The target was a Roadblock/LAMTOR2 domain-containing protein from Nitrososphaerota, and the sequence used may represent a single domain of it. Its binding site consisted of a helical surface and a neighbouring loop. All structures and outcomes described here came from computational prediction, not measurement, and may not reflect real binding.

Target sequence: MLKQLTFKGGIKQLTCRRDLKSTLDINENIQLENKCRKLLKNDEIRFVGMINPMGNLIFGGFNKYVDLFKNNEKRRQFYMQMALEISMRKDFDDVLGKINHITTNRDNILMIAMPINNHVLLIYAKPTATAEHLIAQVNVLGFSNLRLE

Starting minibinder, 72 residues: TLREVIRILRRRGNEAAAAAFEKDPEAFELYERIRSGDDPPTAFKRLARRLIGKHGFSLSEVVKILHILVSD

This is the structural model for those sequences.
């Protein structure tokens, strides 16, 4: 059972572990949290979350950002959609090469979804952020080294 | 049980999904694998692929179906 974390100048959220079958061990949770905290030091990043293959958010944190979803159901459906979309695009890796990310430019937000093993790292950023720079930060932090089930 | 899946989907207003499960025992078997913890990520992907490929659902529709069935 995880608790939500709140800091002055930012809000960090941890996902409740109820109903999760594949969870990280304690060491992997600490490493995931540390990497996400380092990303959130970038003031262009509003949210960082890790989504398992079934669409469950196993960690999420905000940097001076109010949750955009008014409805937990729509938020959960959005995460499921991201997980399935990445997973299905991997079906073509043998022809097109490995999928590295999906970037979505929206009016008020830049969204990046990156496959990390069978999970998805989801980032919301300011619409003025440069996707390539954020992806480089993710790569330097070594998210691929996490032992995600 | 299969009857429970059908009732849940109908109660949530998704008659097309209920009909798909009535006609497709392998879709139900994949759902049961998810519930029983028998490699749930693989079964989840296969069920999604089967709903799209065999039953013609869009990804958006599949997400709604799976949210109903595998969410508390």
């Amino acid at each position: 059972m995880l608790k939500q974390l709140t800091f002055k100048g930012g809000i960090k959220q941890l996902t409740c572990r109820r109903d999760l079958k594949s969870t990280l061990d304690i060491n992997e949770n600490i490493q995931l949290e540390n990497k996400c905290r380092k990303l959130l030091k970038n003031d262009e990043i509003r949210f960082v979350g890790m989504i398992n293959p079934m669409g469950n958010l196993i960690f999420g944190g905000f940097n001076k950002y109010v949750d955009l979803f008014k409805n937990n159901e729509k938020r959960r459906q959005f995460y499921m959609q991201m997980a399935l979309e990445i997973s299905m695009r991997k079906d073509f890796d043998d022809v097109l090469g490995k999928i590295n990310h999906i970037t979505t430019n929206r009016d008020n937000i830049l969204m990046i979804a990156m496959p990390i093993n069978n999970h998805v790292l989801l980032i919301y950023a300011k619409p003025t952020a440069t996707a390539e720079h954020l992806i480089a930060q993710v790569n330097v932090l070594g998210f691929s080294n996490l032992r995600l089930e | 049980t299969l009857r429970e899946v059908i009732r849940i989907l109908r109660r949530r207003g998704n008659e097309a999904a209920a009909a798909a499960f009535e006609k497709d025992p392998e879709a139900f078997e994949l759902y049961e694998r998810i519930r029983s913890g028998d490699d749930p990520p693989t079964a989840f992907k296969r069920l999604a692929r089967r709903l799209i490929g065999k039953h013609g659902f869009s990804l958006s529709e599949v997400v709604k179906i799976l949210h109903i069935l595998v969410s508390d």

The helical part of the site ran from target E73 to D91, with the nonpolar M80, L84 and M88 set among polar and charged residues, and the loop contributed P53 and M54. From the binder's fourth helix, P40, P41 and F44 lay against this loop, F44 and A48 met target L84, and I52 met target M88. Binder K45 and R49 both formed salt bridges with target D91. From the fifth helix, L59, V63 and H67 followed the target surface from M88 back to E73. Each candidate was made by editing the best binder so far, the incumbent, and was compared with it.

The first candidate carried P41A/S60P, and its predicted affinity roughly equalled that of the starting design. In the fourth helix, A41 kept the proline's contact with target P53. In the fifth, P60 grazed target Q81 where serine had made no stable contact. The salt bridge from binder K45 to target D91 disappeared at no evident net cost, and the starting design remained the incumbent.

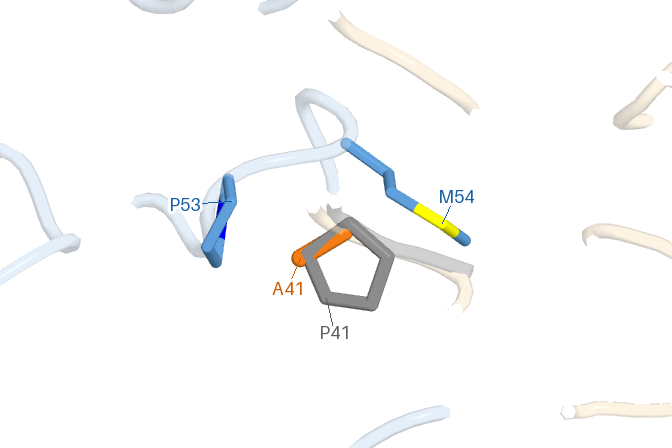
P41A beside target P53 and M54, with the old side chain in gray, the new one in orange and target residues in blue. Dashes in these pictures mark polar contacts in a single prediction; only those that persist from model to model count as bonds in the text.

Relative to the incumbent, V5I/H67Y was predicted to be a better binder. Position 5, in the first helix, made no lasting target contact with either side chain. In the fifth helix, Y67 lay against target E73, R76, Q77 and M80, as histidine had. Its larger ring may have covered these long side chains more fully, although V5I could have contributed indirectly. This candidate became the incumbent.

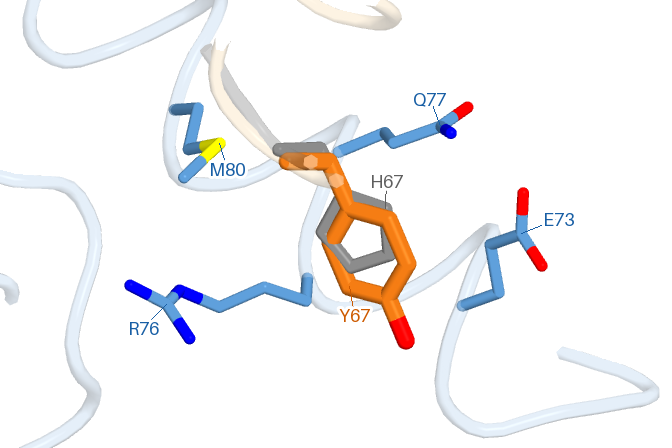
H67Y with target E73, R76, Q77 and M80.

The A48M/R49W edits severely compromised predicted affinity. M48 reached target M88 as well as L84, while W49 exchanged the salt bridge with target D91 for contact with M88. Binder I52 lost its own contact with M88, and binder L59 lost target Q81. The bulkier side chains may have displaced existing packing while leaving the target's carboxylate with one partner fewer. Neither edit was kept.

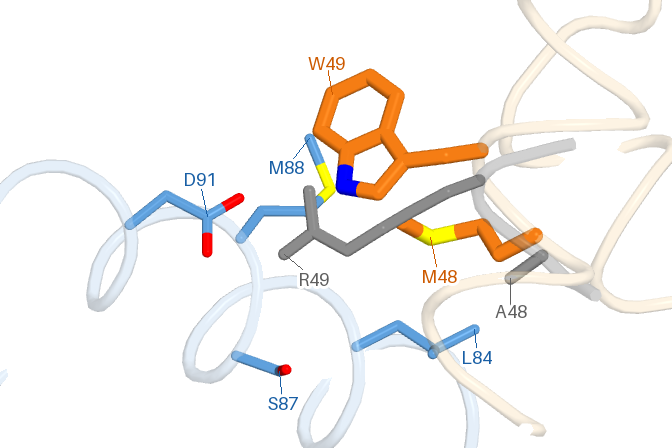
R49W and A48M with target L84, S87, M88 and D91.

The modelled effect of P41D/A48G on binding was negative. D41 still touched target P53, but placed a charge against a nonpolar ring. G48 lost the contact that alanine's methyl group had made with target L84, and binder L59 lost target M88. Glycine also tends to destabilize helices, so either edit could have been responsible, and both were discarded.

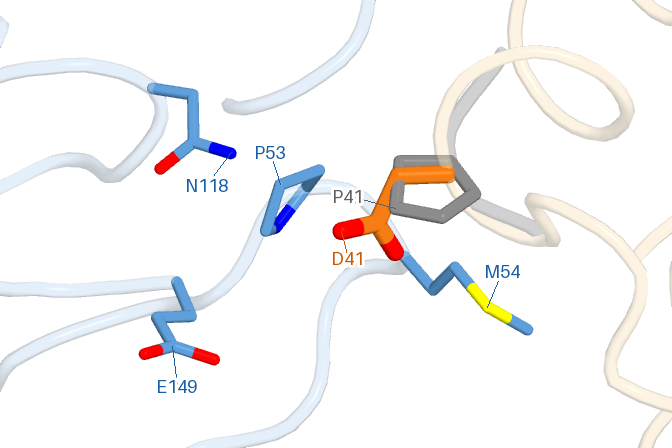
P41D with target P53, M54, N118 and E149.

With F44V/I52D, predicted binding suffered. Binder F44 had spanned target M54, M80 and L84, whereas the shorter valine reached only M54. D52 gave up the isoleucine's contact with target M88. Binder P41 gained target M54, but binder V63 lost target M80. Both edits removed nonpolar surface from the fourth helix, which probably accounted for the decline, and the incumbent stood.

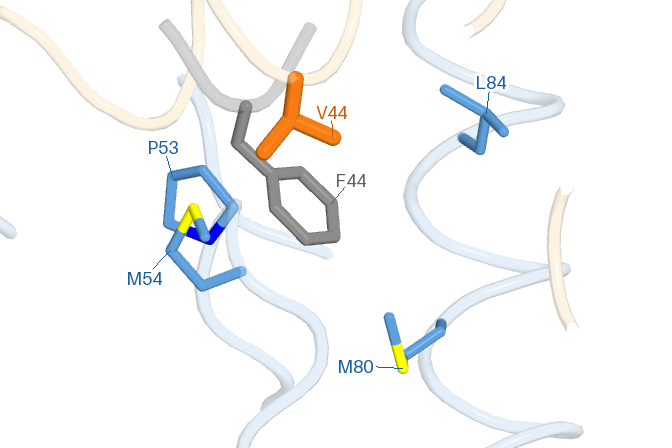
F44V with target P53, M54, M80 and L84.

The affinity predicted for P40D/V63Y trailed far behind that of the incumbent. The model could not place this binder reliably, so no new contacts could be assigned. Binder P40 had rested on target M54, and V63 had fitted against target Q77, M80 and Q81. A charge beside the methionine or an oversized ring at position 63 might each have disrupted the fit. The candidate was dropped.

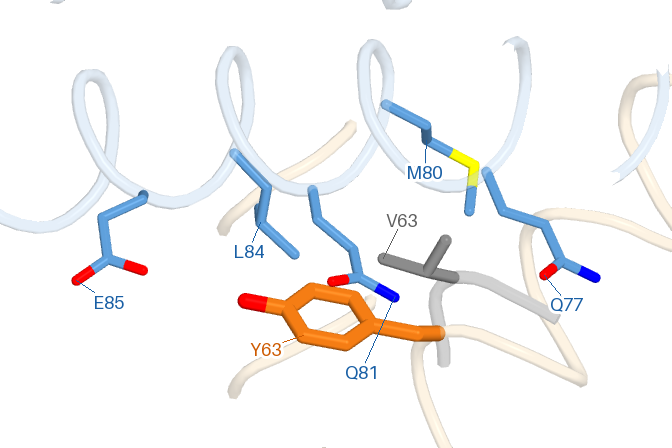
V63Y with target Q77, M80, Q81, L84 and E85.

Compared with the incumbent, P41L/R49K/K64R made a poorer binder in the prediction. L41 touched target M54 in addition to P53, K49 preserved the salt bridge with target D91, and R64, like the lysine before it, only brushed target Q77. Apart from binder L59 losing target M88, the contacts offered little explanation. The edits were not retained.

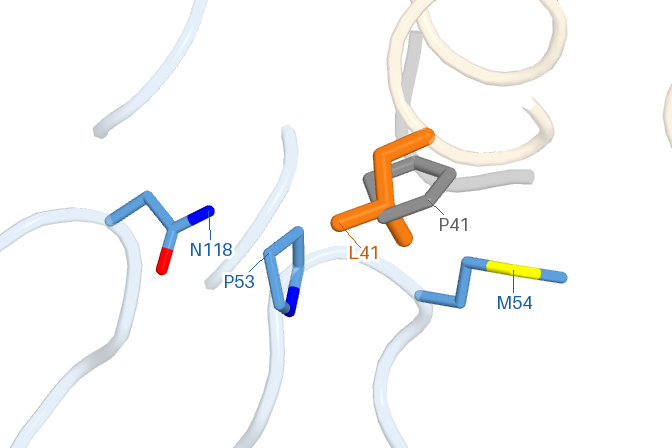
P41L with target P53, M54 and N118.

The R49Q/L59V edits left predicted affinity about where it was. Q49 replaced the salt bridge to target D91 with a hydrogen bond. In the fifth helix, V59 kept target Q81 but no longer reached L84 or M88. In this background, a neutral hydrogen-bonding group at position 49 and a shorter side chain at 59 were thus tolerated together, and the incumbent was unchanged.

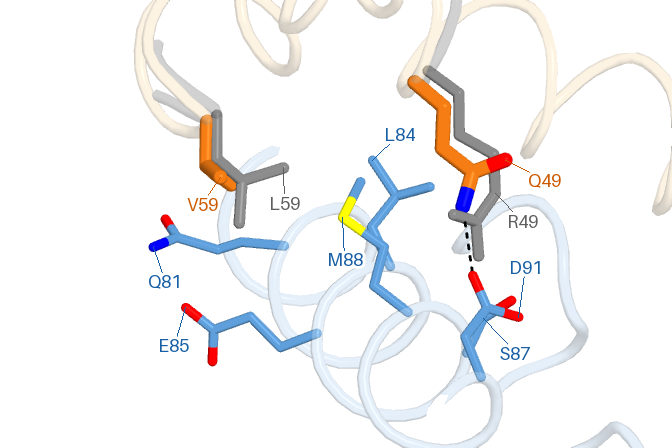
L59V and R49Q with target Q81, L84, E85, S87, M88 and D91.

The computed effect of I34V/V63S on binding was neutral. Position 34, in the third helix, barely reached target M54 before or after. S63 lost the valine's contact with target M80 but stayed against Q77 and Q81, forming a hydrogen bond with the latter. Binder P41 also gained target M54, and binder R49 gained target M88. These additions may have offset the lost packing, but the incumbent was not displaced.

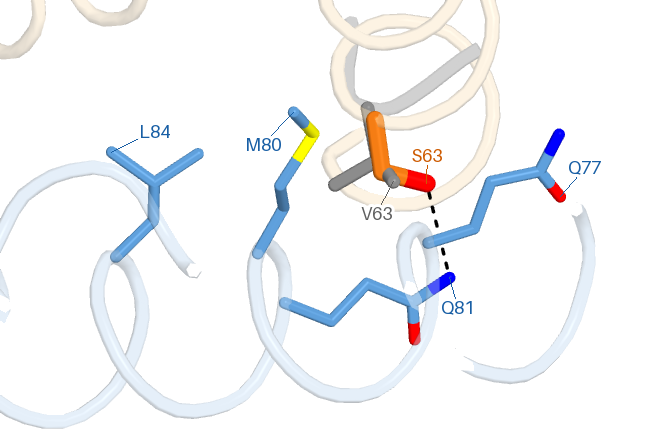
V63S with target Q77, M80, Q81 and L84.

For V63I/L66M, both in the fifth helix, modelled binding was essentially unaffected. I63 met target Q77, M80 and Q81 just as valine had, and position 66 stayed at the margin, near target M80. Binder I52 and L59 lost target M88, while binder K45 gained target M88 and D91, and binder P41 gained target M54. Contacts appeared to have been redistributed without net benefit, and the incumbent remained.

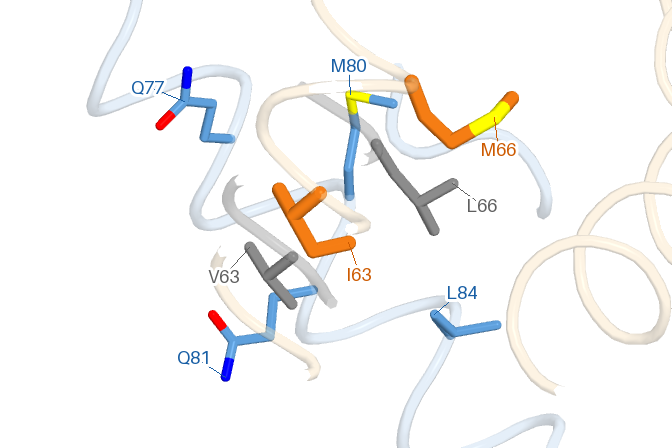
V63I and L66M with target Q77, M80, Q81 and L84.

The predicted affinity conferred by T1M/K45R exceeded that of the incumbent. The binder's first residue made no stable target contact in either form. K45 had lain against target S87 and paired with D91, whereas R45 only skimmed L84 and S87. Neighbouring binder R49 now packed against target M88, and also hydrogen-bonded to the backbone and side chain of S87 while keeping its salt bridge. Any benefit may therefore have been indirect, and neither edit could be credited alone. This candidate became the incumbent.

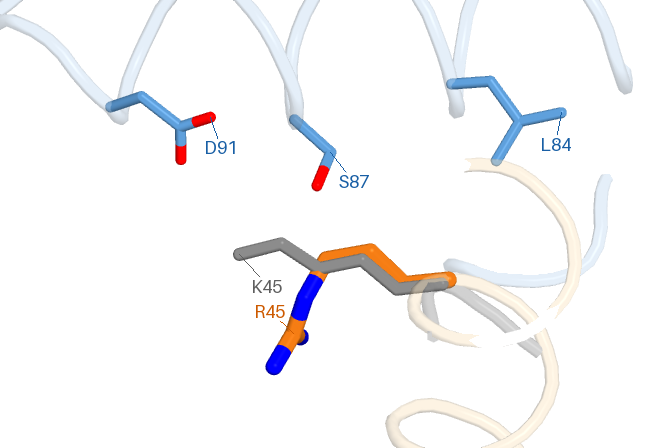
K45R with target L84, S87 and D91.

Against this incumbent, F44Y/R49Q was a much poorer binder in the model. Y44 retained target M54, M80 and L84, but brought a hydroxyl group into nonpolar surroundings. Q49 touched target M88 and hydrogen-bonded to D91, giving up the salt bridge and the bonds to S87. New salt bridges from binder R12 to target E73 and binder R45 to target D91 did not compensate. The earlier tolerance of R49Q cast suspicion on the hydroxyl, although R49 now had more contacts to lose. Both edits were rejected.

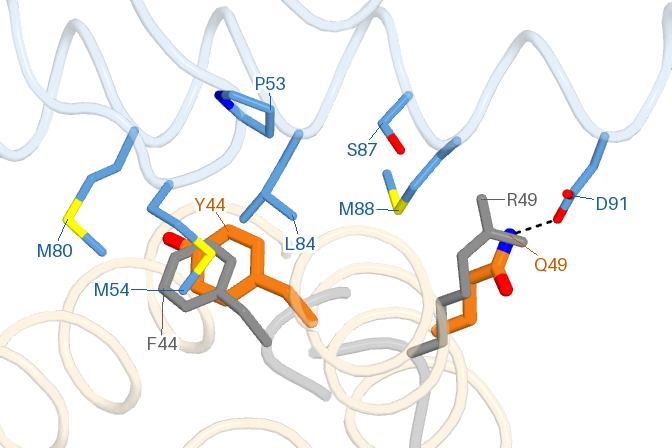
F44Y and R49Q with target P53, M54, M80, L84, S87, M88 and D91.

The R35I/R45K edits largely spared predicted affinity. Position 35, in the third helix, had no steady target contact with either residue. The restored K45 lightly touched target L84, S87 and D91, and binder R49 lost its hydrogen bond to the S87 side chain. Arginine at position 45 therefore seemed to offer no clear advantage over lysine, though it stayed in place with the incumbent.

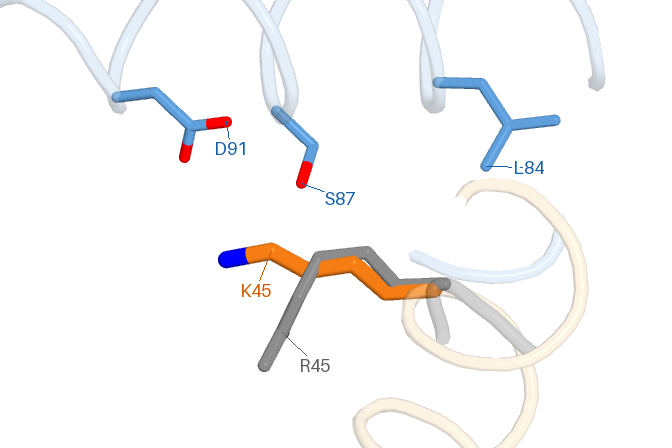
R45K with target L84, S87 and D91.

The predicted effect of R45L/A48K/R49E on binding was strongly negative, and no dependable binding pose emerged. The edits removed two positive charges from the fourth helix near target S87 and D91, and put an acid where R49 had paired with D91. They also placed a long, charged lysine where alanine had sat against target L84. Charge repulsion and crowding were both plausible causes, and the candidate was set aside.

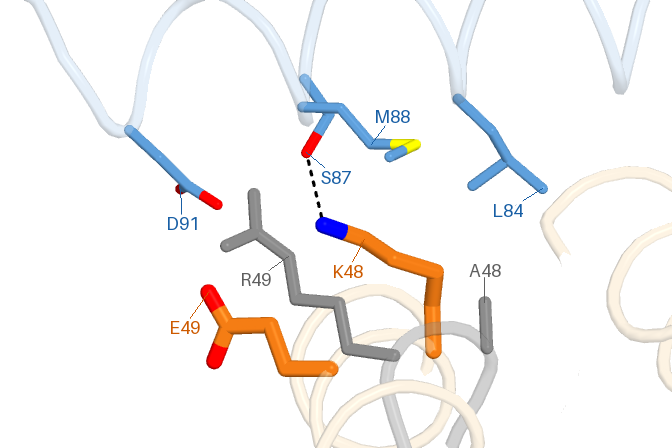
R49E and A48K with target L84, S87, M88 and D91.

With R49K/L66R, computed binding suffered badly. K49 kept the salt bridge to target D91 but lost the bonds to S87 and the packing on M88, suggesting that charge alone could not replace arginine's broad, multi-donor tip. R66 brought a charge to the edge of target M54 and M80, where leucine had grazed M80 and L84, and binder F44 lost M80. Binder R45 gained target M88 and D91, and binder P41 gained target M54, without rescuing the candidate. The incumbent was retained.

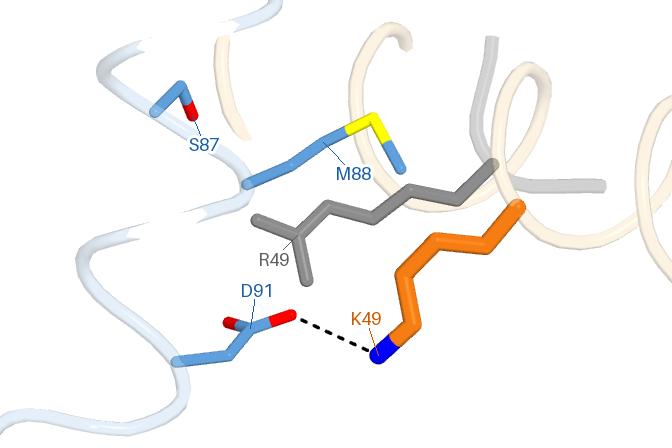
R49K with target S87, M88 and D91.

The affinity expected from A48L/L59I fell well short of the incumbent's, and the binder's position on the target became uncertain. Binder A48 and L59 had both packed on target L84, with L59 also meeting Q81. Because valine had been tolerated at position 59, and both earlier enlargements of position 48 had accompanied large declines, crowding by L48 seemed the likelier cause. Neither edit was carried forward.

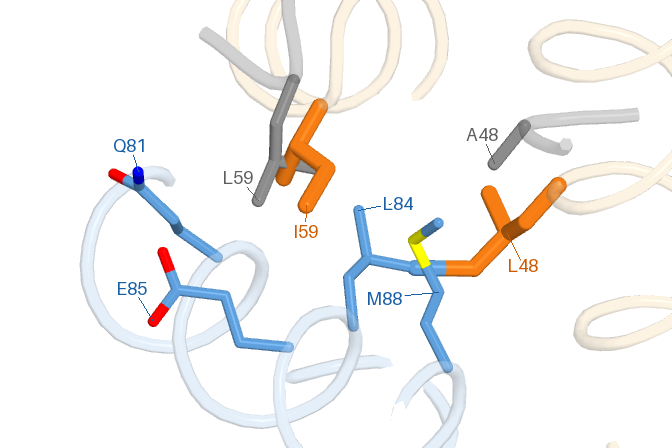
L59I and A48L with target Q81, L84, E85 and M88.

Relative to the incumbent, R45M/R49V yielded a weaker predicted binder. M45 settled against target S87 and M88, making firmer contact than arginine had. V49 kept target M88 but could form neither the hydrogen bonds to S87 nor the salt bridge to D91, and binder P40 lost target M54. Nonpolar contact apparently did not replace the polar interactions at this end of the site, and the incumbent held.

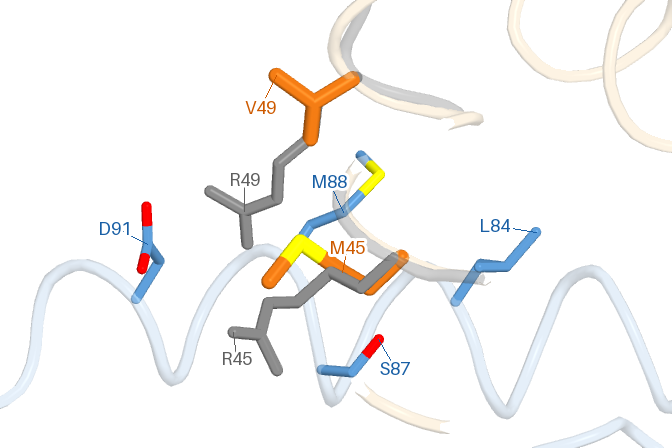
R49V and R45M with target L84, S87, M88 and D91, with the old binder superimposed on the new pose.

The R45Q/G53Y/D72A edits boosted predicted affinity. Where R45 had made only glancing contacts, Q45 hydrogen-bonded to target S87 and the backbone of target P53, linking the helical and loop parts of the site. Binder Y53, in the fourth helix, packed on target M88, which glycine had not reached. The binder's terminal position 72 remained without steady contact. Binder P41 gained target M54, while R49 lost its bond to the S87 side chain. Both Q45 and Y53 were plausible contributors, and this candidate became the incumbent.

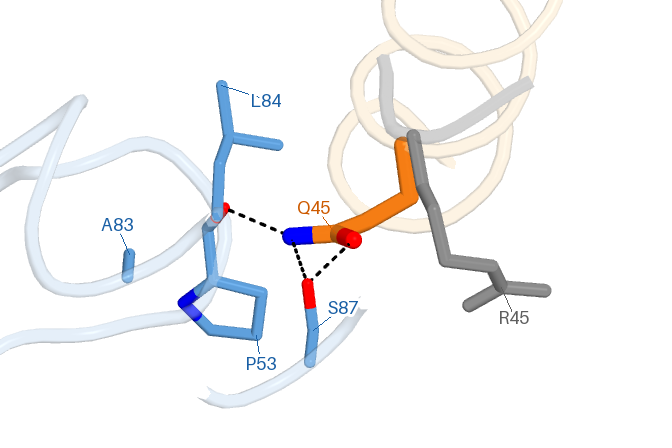
R45Q with target P53, A83, L84 and S87.

The modelled effect of R49D/I52L/Y53F on binding was sharply negative. D49 made no stable target contact, forfeiting the arginine's interactions with target S87, M88 and D91, and its charge may have been repelled by D91. Binder L52 still packed on target M88, but binder F53 touched it only faintly compared with tyrosine. The change at position 49 was the most evident loss, though it was not isolated. The edits were discarded.

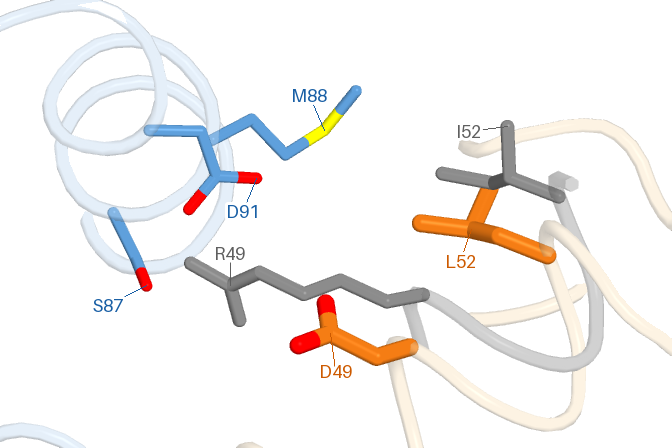
R49D and I52L with target S87, M88 and D91.

The best design overall was therefore the candidate produced by R45Q/G53Y/D72A, which differed from the start by T1M/V5I/K45Q/G53Y/H67Y/D72A. It was predicted to bind far better than the starting design, and its interface was modelled with confidence.

Final sequence: MLREIIRILRRRGNEAAAAAFEKDPEAFELYERIRSGDDPPTAFQRLARRLIYKHGFSLSEVVKILYILVSA

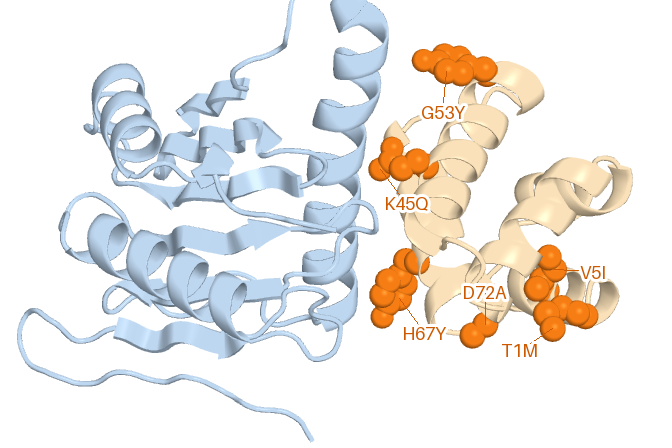
The whole final complex, with the target in pale blue, the binder in pale orange and the side chains that differ from the start as orange spheres.

Because edits were always made in combination, the preferences at individual positions remained inferences. At the centre of the site, the predictions favored nonpolar packing by the binder's fourth helix: F44 across target P53, M54, M80 and L84, the small A48 against L84, and P40 and P41 on the loop. Around target M88, they favored the branched I52 and the aromatic Y53. Next to that patch, they favored Q45 to bridge target S87 and the P53 backbone, and R49 to combine a bond to the S87 backbone, packing on M88 and a salt bridge with D91. Along the fifth helix, they favored Y67 over target E73, R76, Q77 and M80, with an aliphatic residue at binder position 59 and a compact one at 63, where valine, isoleucine and serine were all accommodated.

The predictions disfavored candidates that enlarged or removed the side chain at binder position 48, shortened F44 or added a hydroxyl to it, or placed a large ring at 63. They also disfavored those with acids at binder positions 40, 41 or 52, or arginine at 66, all beside nonpolar target residues. At position 49, facing target D91, they favored keeping arginine and avoiding acidic or nonpolar replacements, and even lysine appeared only in candidates with weaker predicted binding.